The target is a DUF6876 domain-containing protein from Comamonadaceae.

Target sequence: MNDGHELLRNMQQFSGAEQLFRHGLVRDFNYTEGVRFFAQNAGGGAYWLLDILATEPAIRSLVLDEREGCGFASVRLKVTGSKAHLIVDDGNGNTKFRRFVDPTDCPERPKTKLDPEGVWLFFIESSQLGDGKLCMTMMWPSER

Starting binder sequence: MLSEEEKVKEFEEFLKKRGYLNPKVIEKYKEDFLRFLQGDFKPKTTEEGLVLALIKLHIKENPELYKN

This is the structural model for those sequences.
Amino acid sequence: MNDGHELLRNMQQFSGAEQLFRHGLVRDFNYTEGVRFFAQNAGGGAYWLLDILATEPAIRSLVLDEREGCGFASVRLKVTGSKAHLIVDDGNGNTKFRRFVDPTDCPERPKTKLDPEGVWLFFIESSQLGDGKLCMTMMWPSER
Amino acid sequence: MLSEEEKVKEFEEFLKKRGYLNPKVIEKYKEDFLRFLQGDFKPKTTEEGLVLALIKLHIKENPELYKN
């Protein structure tokens, strides 16, 4: 799906995170229906985004480390043309990780009056499993 | 049974389906996969750890190519 307007329109249908999916090999990284739709349909696919987020030590520490982290990450993906800038922060303006990706076929998020920045926004939160172990859950904002 | 060359090509297509499009990144990950097939890949960096995860996922999703 190469049209950012079409992708955004479809993403806006997701709310209330009814089902979670597990990353193929990173067993403590989960994602919502909306995030899976993005990974499957942004351009020719954007699982590379989930791969980076699930494996990056700075992000894992921010979300999973009970002493050094805060159990939360804000993920911003700014796409301009074929270039993407990935910025992850702690929700308080402190950037913890950044990466440029070039080229990508992930479409730009359309700029609108209500969203003039045109940035794909996701959240990653820590969650407690039944055995007390923490995991990461990546979600679209309306699925939080 | 696929040759190493054919397996590396399948891995390249797997990477492209996941949205990896940078030719330098693809070639590096293909080199790491070739080392893996030859028993010479021991990841030492975060990025090499990601490559190993991608290799394992690729094999898991394509078990028929890697029977034995």

All structures and effects described here come from a structural model, so they are plausible predictions that no experiment has checked.

The mutant L21Q+E47K+K60A is predicted to impair binding severely. In the starting binder, the first parent, Leu21 rests against the target's Pro103, Thr104 and Asp105, Glu47 grazes target Arg99, and Lys60 hydrogen-bonds to the backbone of target Gly24. The mutant has no reliable placement, but a lysine near Arg99 could be repelled, and alanine cannot make Lys60's bond.

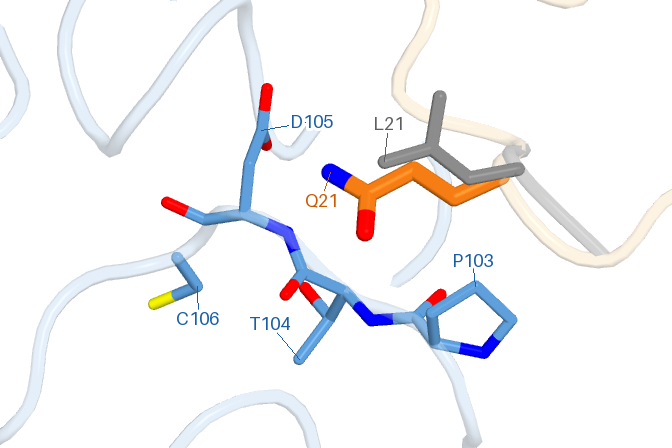
L21Q in the mutant laid onto the parent's pose, near target Pro103 to Cys106, with the old side chain gray, the new one orange and target residues blue. Dashes in these pictures mark polar contacts in a single prediction; the text counts only contacts that most of the models share.

V25T+T46S is expected to help, and becomes the parent. Binder position 25 makes no lasting contact either way. Ser46 keeps the threonine's packing against target Pro57 and adds a hydrogen bond to Glu56, while binder Leu54 settles against target Asp51. The serine is the likelier contributor, though it is not tested alone.

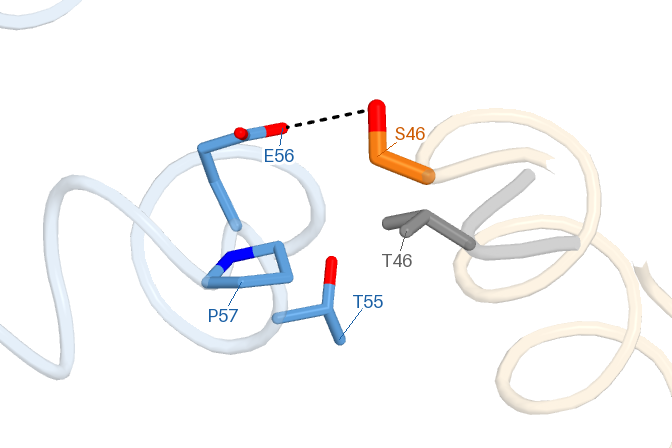
T46S beside target Thr55, Glu56 and Pro57.

With Y20M+L57V, predicted affinity falls. Binder Tyr20 lies against target Trp48 and hydrogen-bonds to Asp51, and methionine keeps only the packing. The shorter Val57 still reaches target Gly24 and Leu25, but binder Ser46 loses its bond to Glu56. The lost hydrogen bonds may account for the decline.

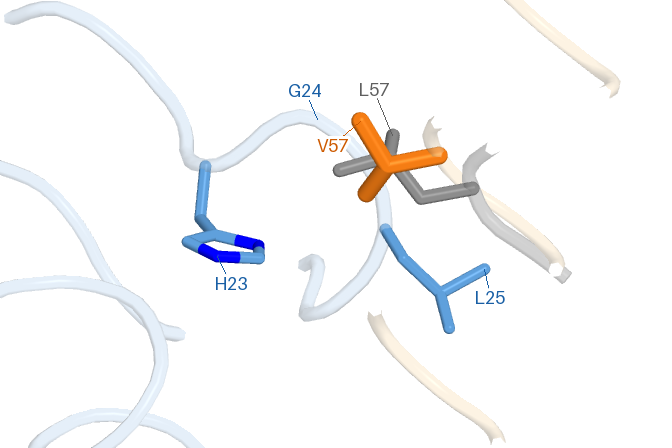
L57V beside target His23, Gly24 and Leu25.

Y20H+E47Q+L57M is a much poorer predicted binder, with no dependable pose. Histidine shortens the binder ring that meets target Trp48 and Asp51, glutamine removes a negative charge near target Arg99, and methionine reshapes the contact with target Leu25. Their effects cannot be separated.

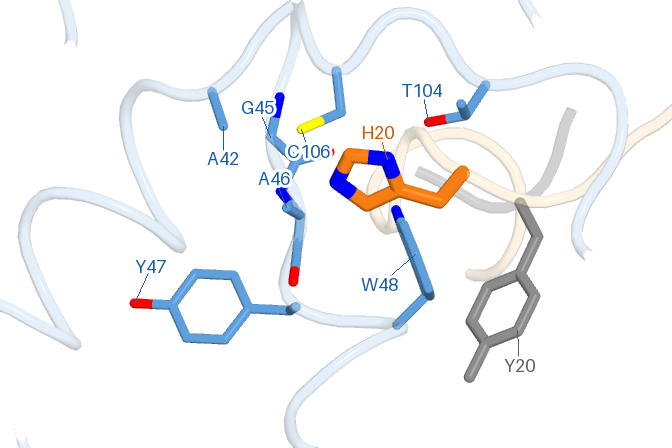
Y20H in the mutant laid onto the parent's pose, near target residues including Tyr47 and Trp48.

R18Y+G19M is expected to hurt badly, and the model cannot place it with confidence. Binder Arg18, in the first helix, makes backbone hydrogen bonds with target Tyr47 and Trp48, packs against Tyr47 and forms a salt bridge with Asp51. Tyrosine cannot supply that charge, and methionine may crowd the spot where binder Gly19 skims target Gly45 and Trp48.

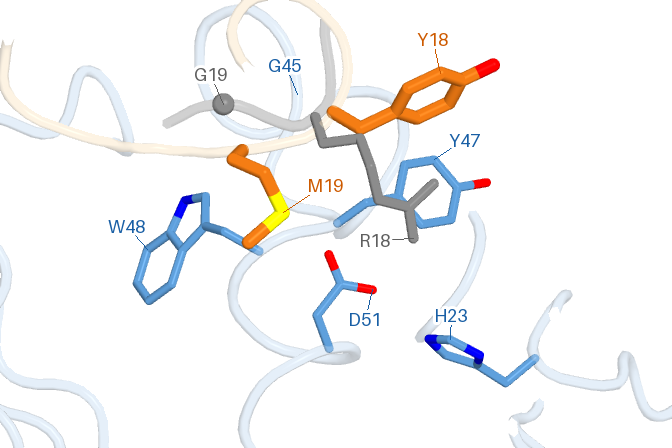
R18Y and G19M in the mutant laid onto the parent's pose, near target Gly45, Tyr47, Trp48 and Asp51.

Predicted affinity also drops steeply for Y20E+N22D+E47Y, again without a trustworthy pose. Glu20 would bring a negative charge toward target Asp51, and Asp22 lacks the amide with which binder Asn22 can donate a hydrogen bond to the backbone of target Asp102. The binder also loses its acid near target Arg99.

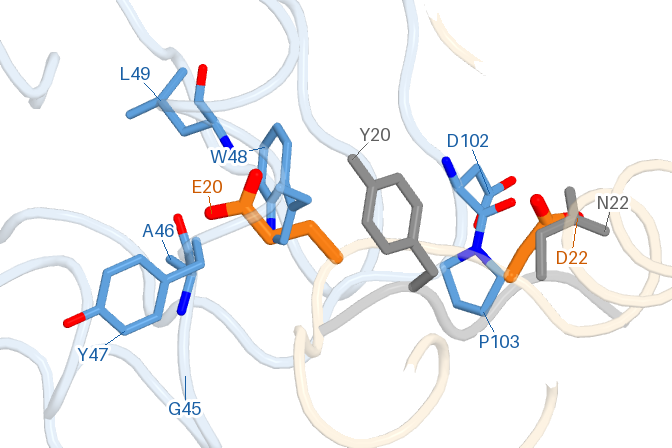
N22D and Y20E in the mutant laid onto the parent's pose, near target Trp48, Asp102 and Pro103.

R35K+E47D+A53V is predicted to boost binding greatly, and takes over as the parent. Binder position 35 has no stable target contact, but the two changes in the third helix both engage. Asp47 forms a salt bridge with target Arg99, which the longer glutamate only brushed. Val53 packs against target Leu25, Val26 and Thr55, a largely nonpolar patch that alanine hardly reached. Binder Tyr20 and Leu50 also gain packing on target Asp51 and Thr55, respectively. Charge pairing and a snugger fit probably both contribute.

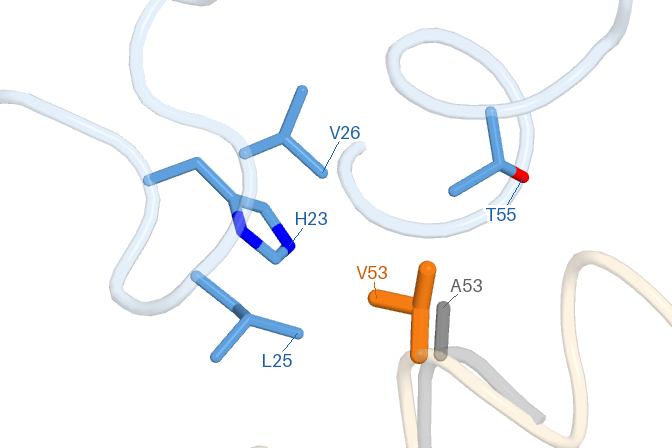
A53V among target His23, Leu25, Val26 and Thr55.

K35R+S46G is predicted to diminish binding. Restoring the binder's Arg35 adds no contact. In this parent Ser46 packs against target Pro57, though without the earlier bond to Glu56. Glycine gives up that packing, and binder Leu50 leaves target Thr55. Glycine's flexibility may also loosen the third helix.

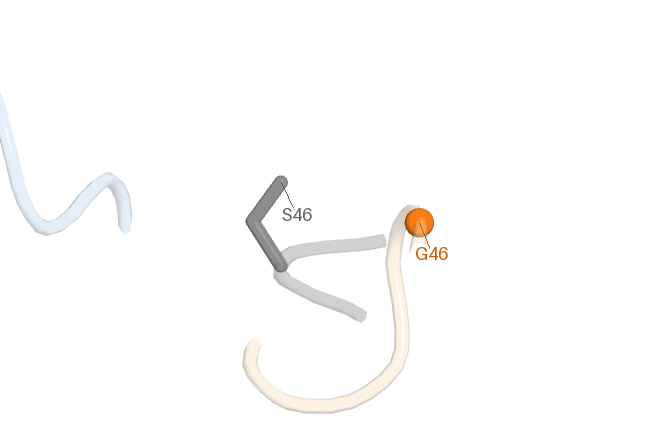
S46G with the parent laid onto the mutant's pose and no target residue near enough to draw.

S46L+K56H+L57G is a far poorer predicted binder, and its pose shifts. Leu46 meets target Arg99 instead of Pro57, while His56 loses, and Gly57 nearly loses, the parent's contact with target Leu25. Binder Arg18's backbone bond to Tyr47, Tyr20's packing on Asp51 and Tyr29's hydrogen bond to Arg99 all disappear. Added bulk at one end of the helix and lost packing at the other could together displace it.

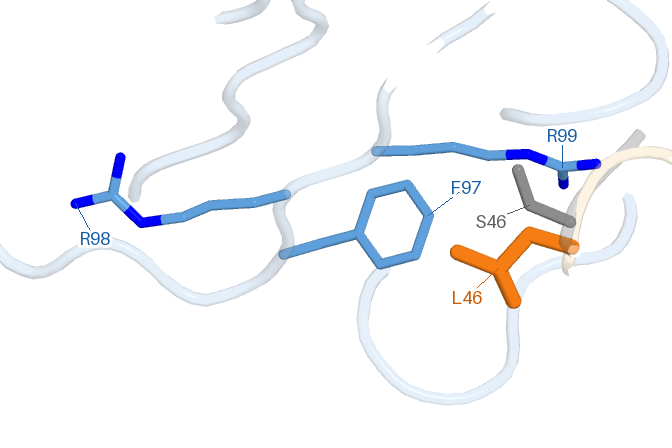
S46L with the parent laid onto the mutant's pose, near target Phe97, Arg98 and Arg99.

Y29I+L54I+K60N is expected to hurt. Isoleucine has no hydroxyl to replace the bond from binder Tyr29, in the second helix, to target Arg99. Ile54 only grazes target Asp51, where leucine packed, and Asn60 seems too short for lysine's bond to the target's Gly24 backbone. A new contact between binder Leu57 and target His23 apparently does not compensate.

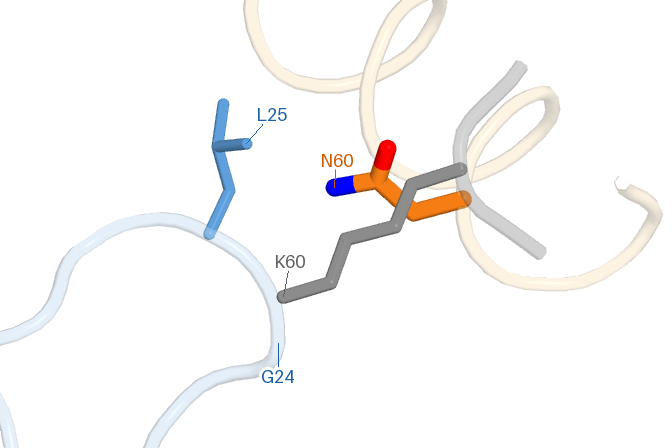
K60N beside target Gly24 and Leu25.

Y20F+N22D+L57S leaves predicted affinity essentially unchanged, and the parent stays. Phe20 loses the hydrogen bond to target Asp51 but packs against Trp48 and Ile52. Asp22 touches target Asp102 without the backbone bond, Ser57 scarcely reaches target Leu25, and binder Leu21 leaves Thr104. The contacts do not readily explain this tolerance, but the parent's hydrogen bonds at 20 and 22 appear dispensable in this combination.

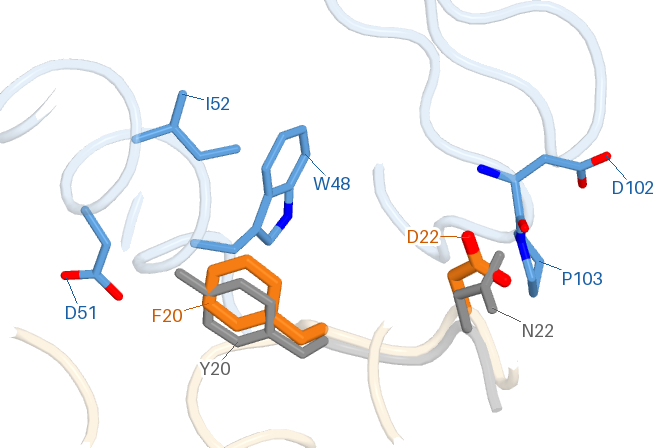
Y20F and N22D beside target Trp48, Asp51, Ile52, Asp102 and Pro103.

R18L+L50M is predicted to diminish binding sharply, and yields no credible pose. Leu18 cannot form the salt bridge to target Asp51, and methionine alters the binder side chain that lies against Asp51 and Thr55. Disturbing the same aspartate's partners at both positions may be the problem.

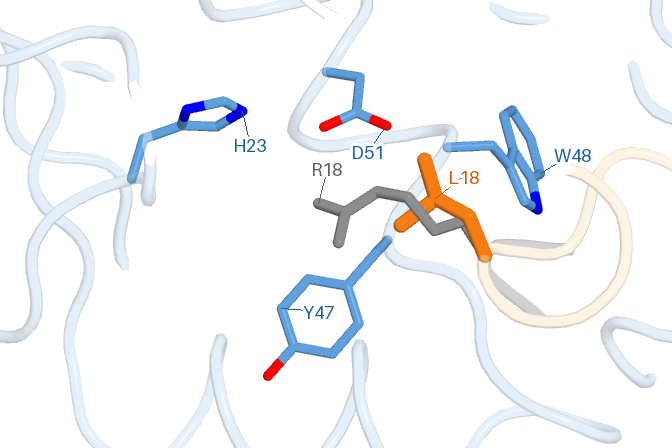
R18L in the mutant laid onto the parent's pose, near target His23, Tyr47, Trp48 and Asp51.

For G19I+K56V, predicted affinity falls a long way. Ile19 packs against target Trp48, and Val56 keeps lysine's contact with target Leu25. However, binder Arg18 loses its backbone bond to Tyr47, and Tyr20 and Leu50 lose their packing on Asp51 and Thr55. A branched side chain in place of glycine may distort the binder loop and unseat its neighbors.

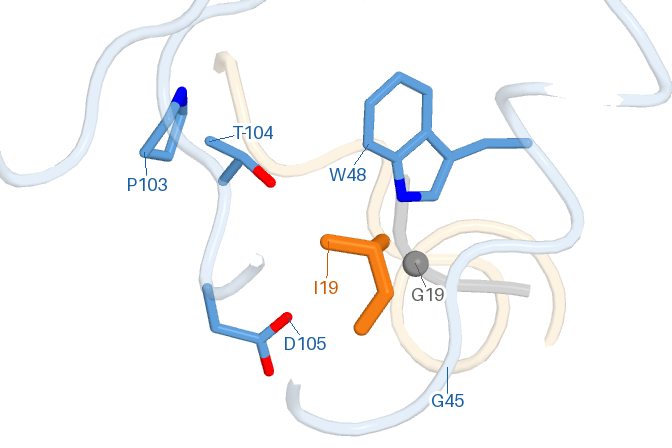
G19I near target Gly45, Trp48 and Pro103 to Asp105.

R18N+K56R+K60R is expected to hurt considerably. The new arginines preserve the lysines' contacts with target Leu25 and Gly24. Asn18, though, only skims target Gly45, Tyr47 and Trp48, without the salt bridge or backbone bonds, and binder Tyr20 and Leu50 again lose packing. Position 18 is the likeliest cause.

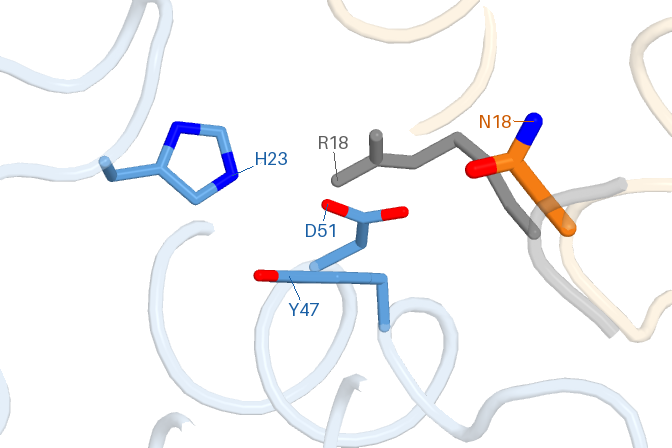
R18N near target His23, Tyr47 and Asp51.

Y20F+L21S is a poorer predicted binder. Phe20 keeps only the contact with target Trp48, and Ser21 trades leucine's packing on target Thr104 and Asp105 for a hydrogen bond to the Pro103 backbone. Since Y20F was tolerated in other company, suspicion falls on the lost leucine, although Phe20 also misses target Ile52 here.

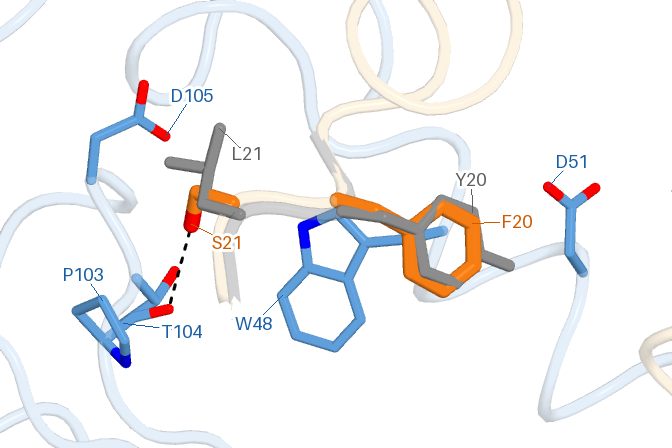
L21S and Y20F beside target Trp48, Asp51 and Pro103 to Asp105.

R18E+K56I+L57Q is predicted to impair binding heavily, and the model finds no convincing placement. Glu18 would face target Asp51 with a like charge, probably turning attraction into repulsion. The other mutations change both binder residues at 56 and 57 that lie against target Leu25.

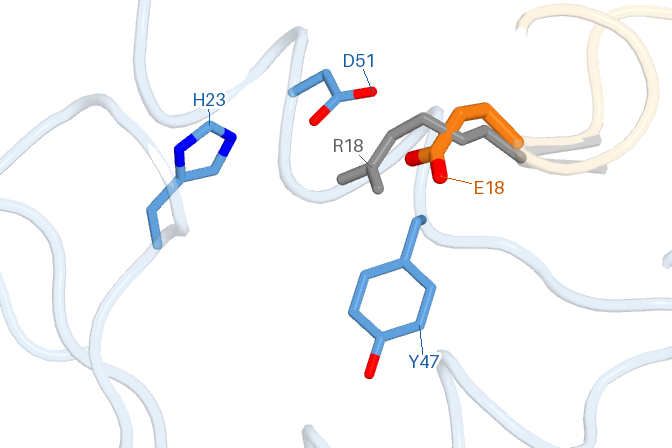
R18E in the mutant laid onto the parent's pose, near target His23, Tyr47 and Asp51.

The best design carries V25T+R35K+T46S+E47D+A53V. It is a far better predicted binder than the starting design, and its interface is modelled with confidence.

Final binder sequence: MLSEEEKVKEFEEFLKKRGYLNPKTIEKYKEDFLKFLQGDFKPKTSDEGLVLVLIKLHIKENPELYKN

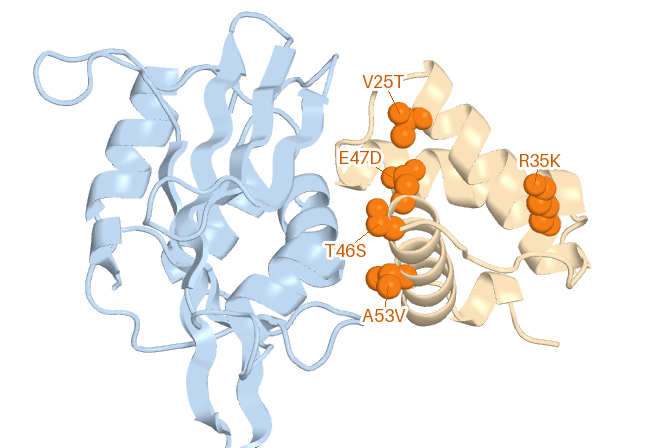
The final complex, with the target pale blue, the binder pale orange and the side chains that differ from the start as orange spheres.

The predictions favor a binder that surrounds the target's Tyr47, Trp48 and Asp51. Arginine at binder position 18 supplies the charge partner for Asp51, and every mutant replacing it fares much worse, although always alongside other mutations. The following loop does best with glycine at 19, tyrosine or possibly phenylalanine at 20 against target Trp48, and leucine at 21 against target Thr104 and Asp105.

In the binder's third helix, the model prefers a small serine at 46 by target Pro57 and an aspartate at 47 to pair with target Arg99, which binder Tyr29 also bonds to. Leucines at 50 and 54 cover target Asp51, valine at 53 fills the patch formed by target Leu25, Val26 and Thr55, and a long basic residue at 60 reaches the target's Gly24 backbone. Binder positions 22 and 57 show some tolerance. The predictions argue against acids facing target Asp51, losing the acid near target Arg99, bulk at binder position 19, and either glycine or a large side chain at binder position 46.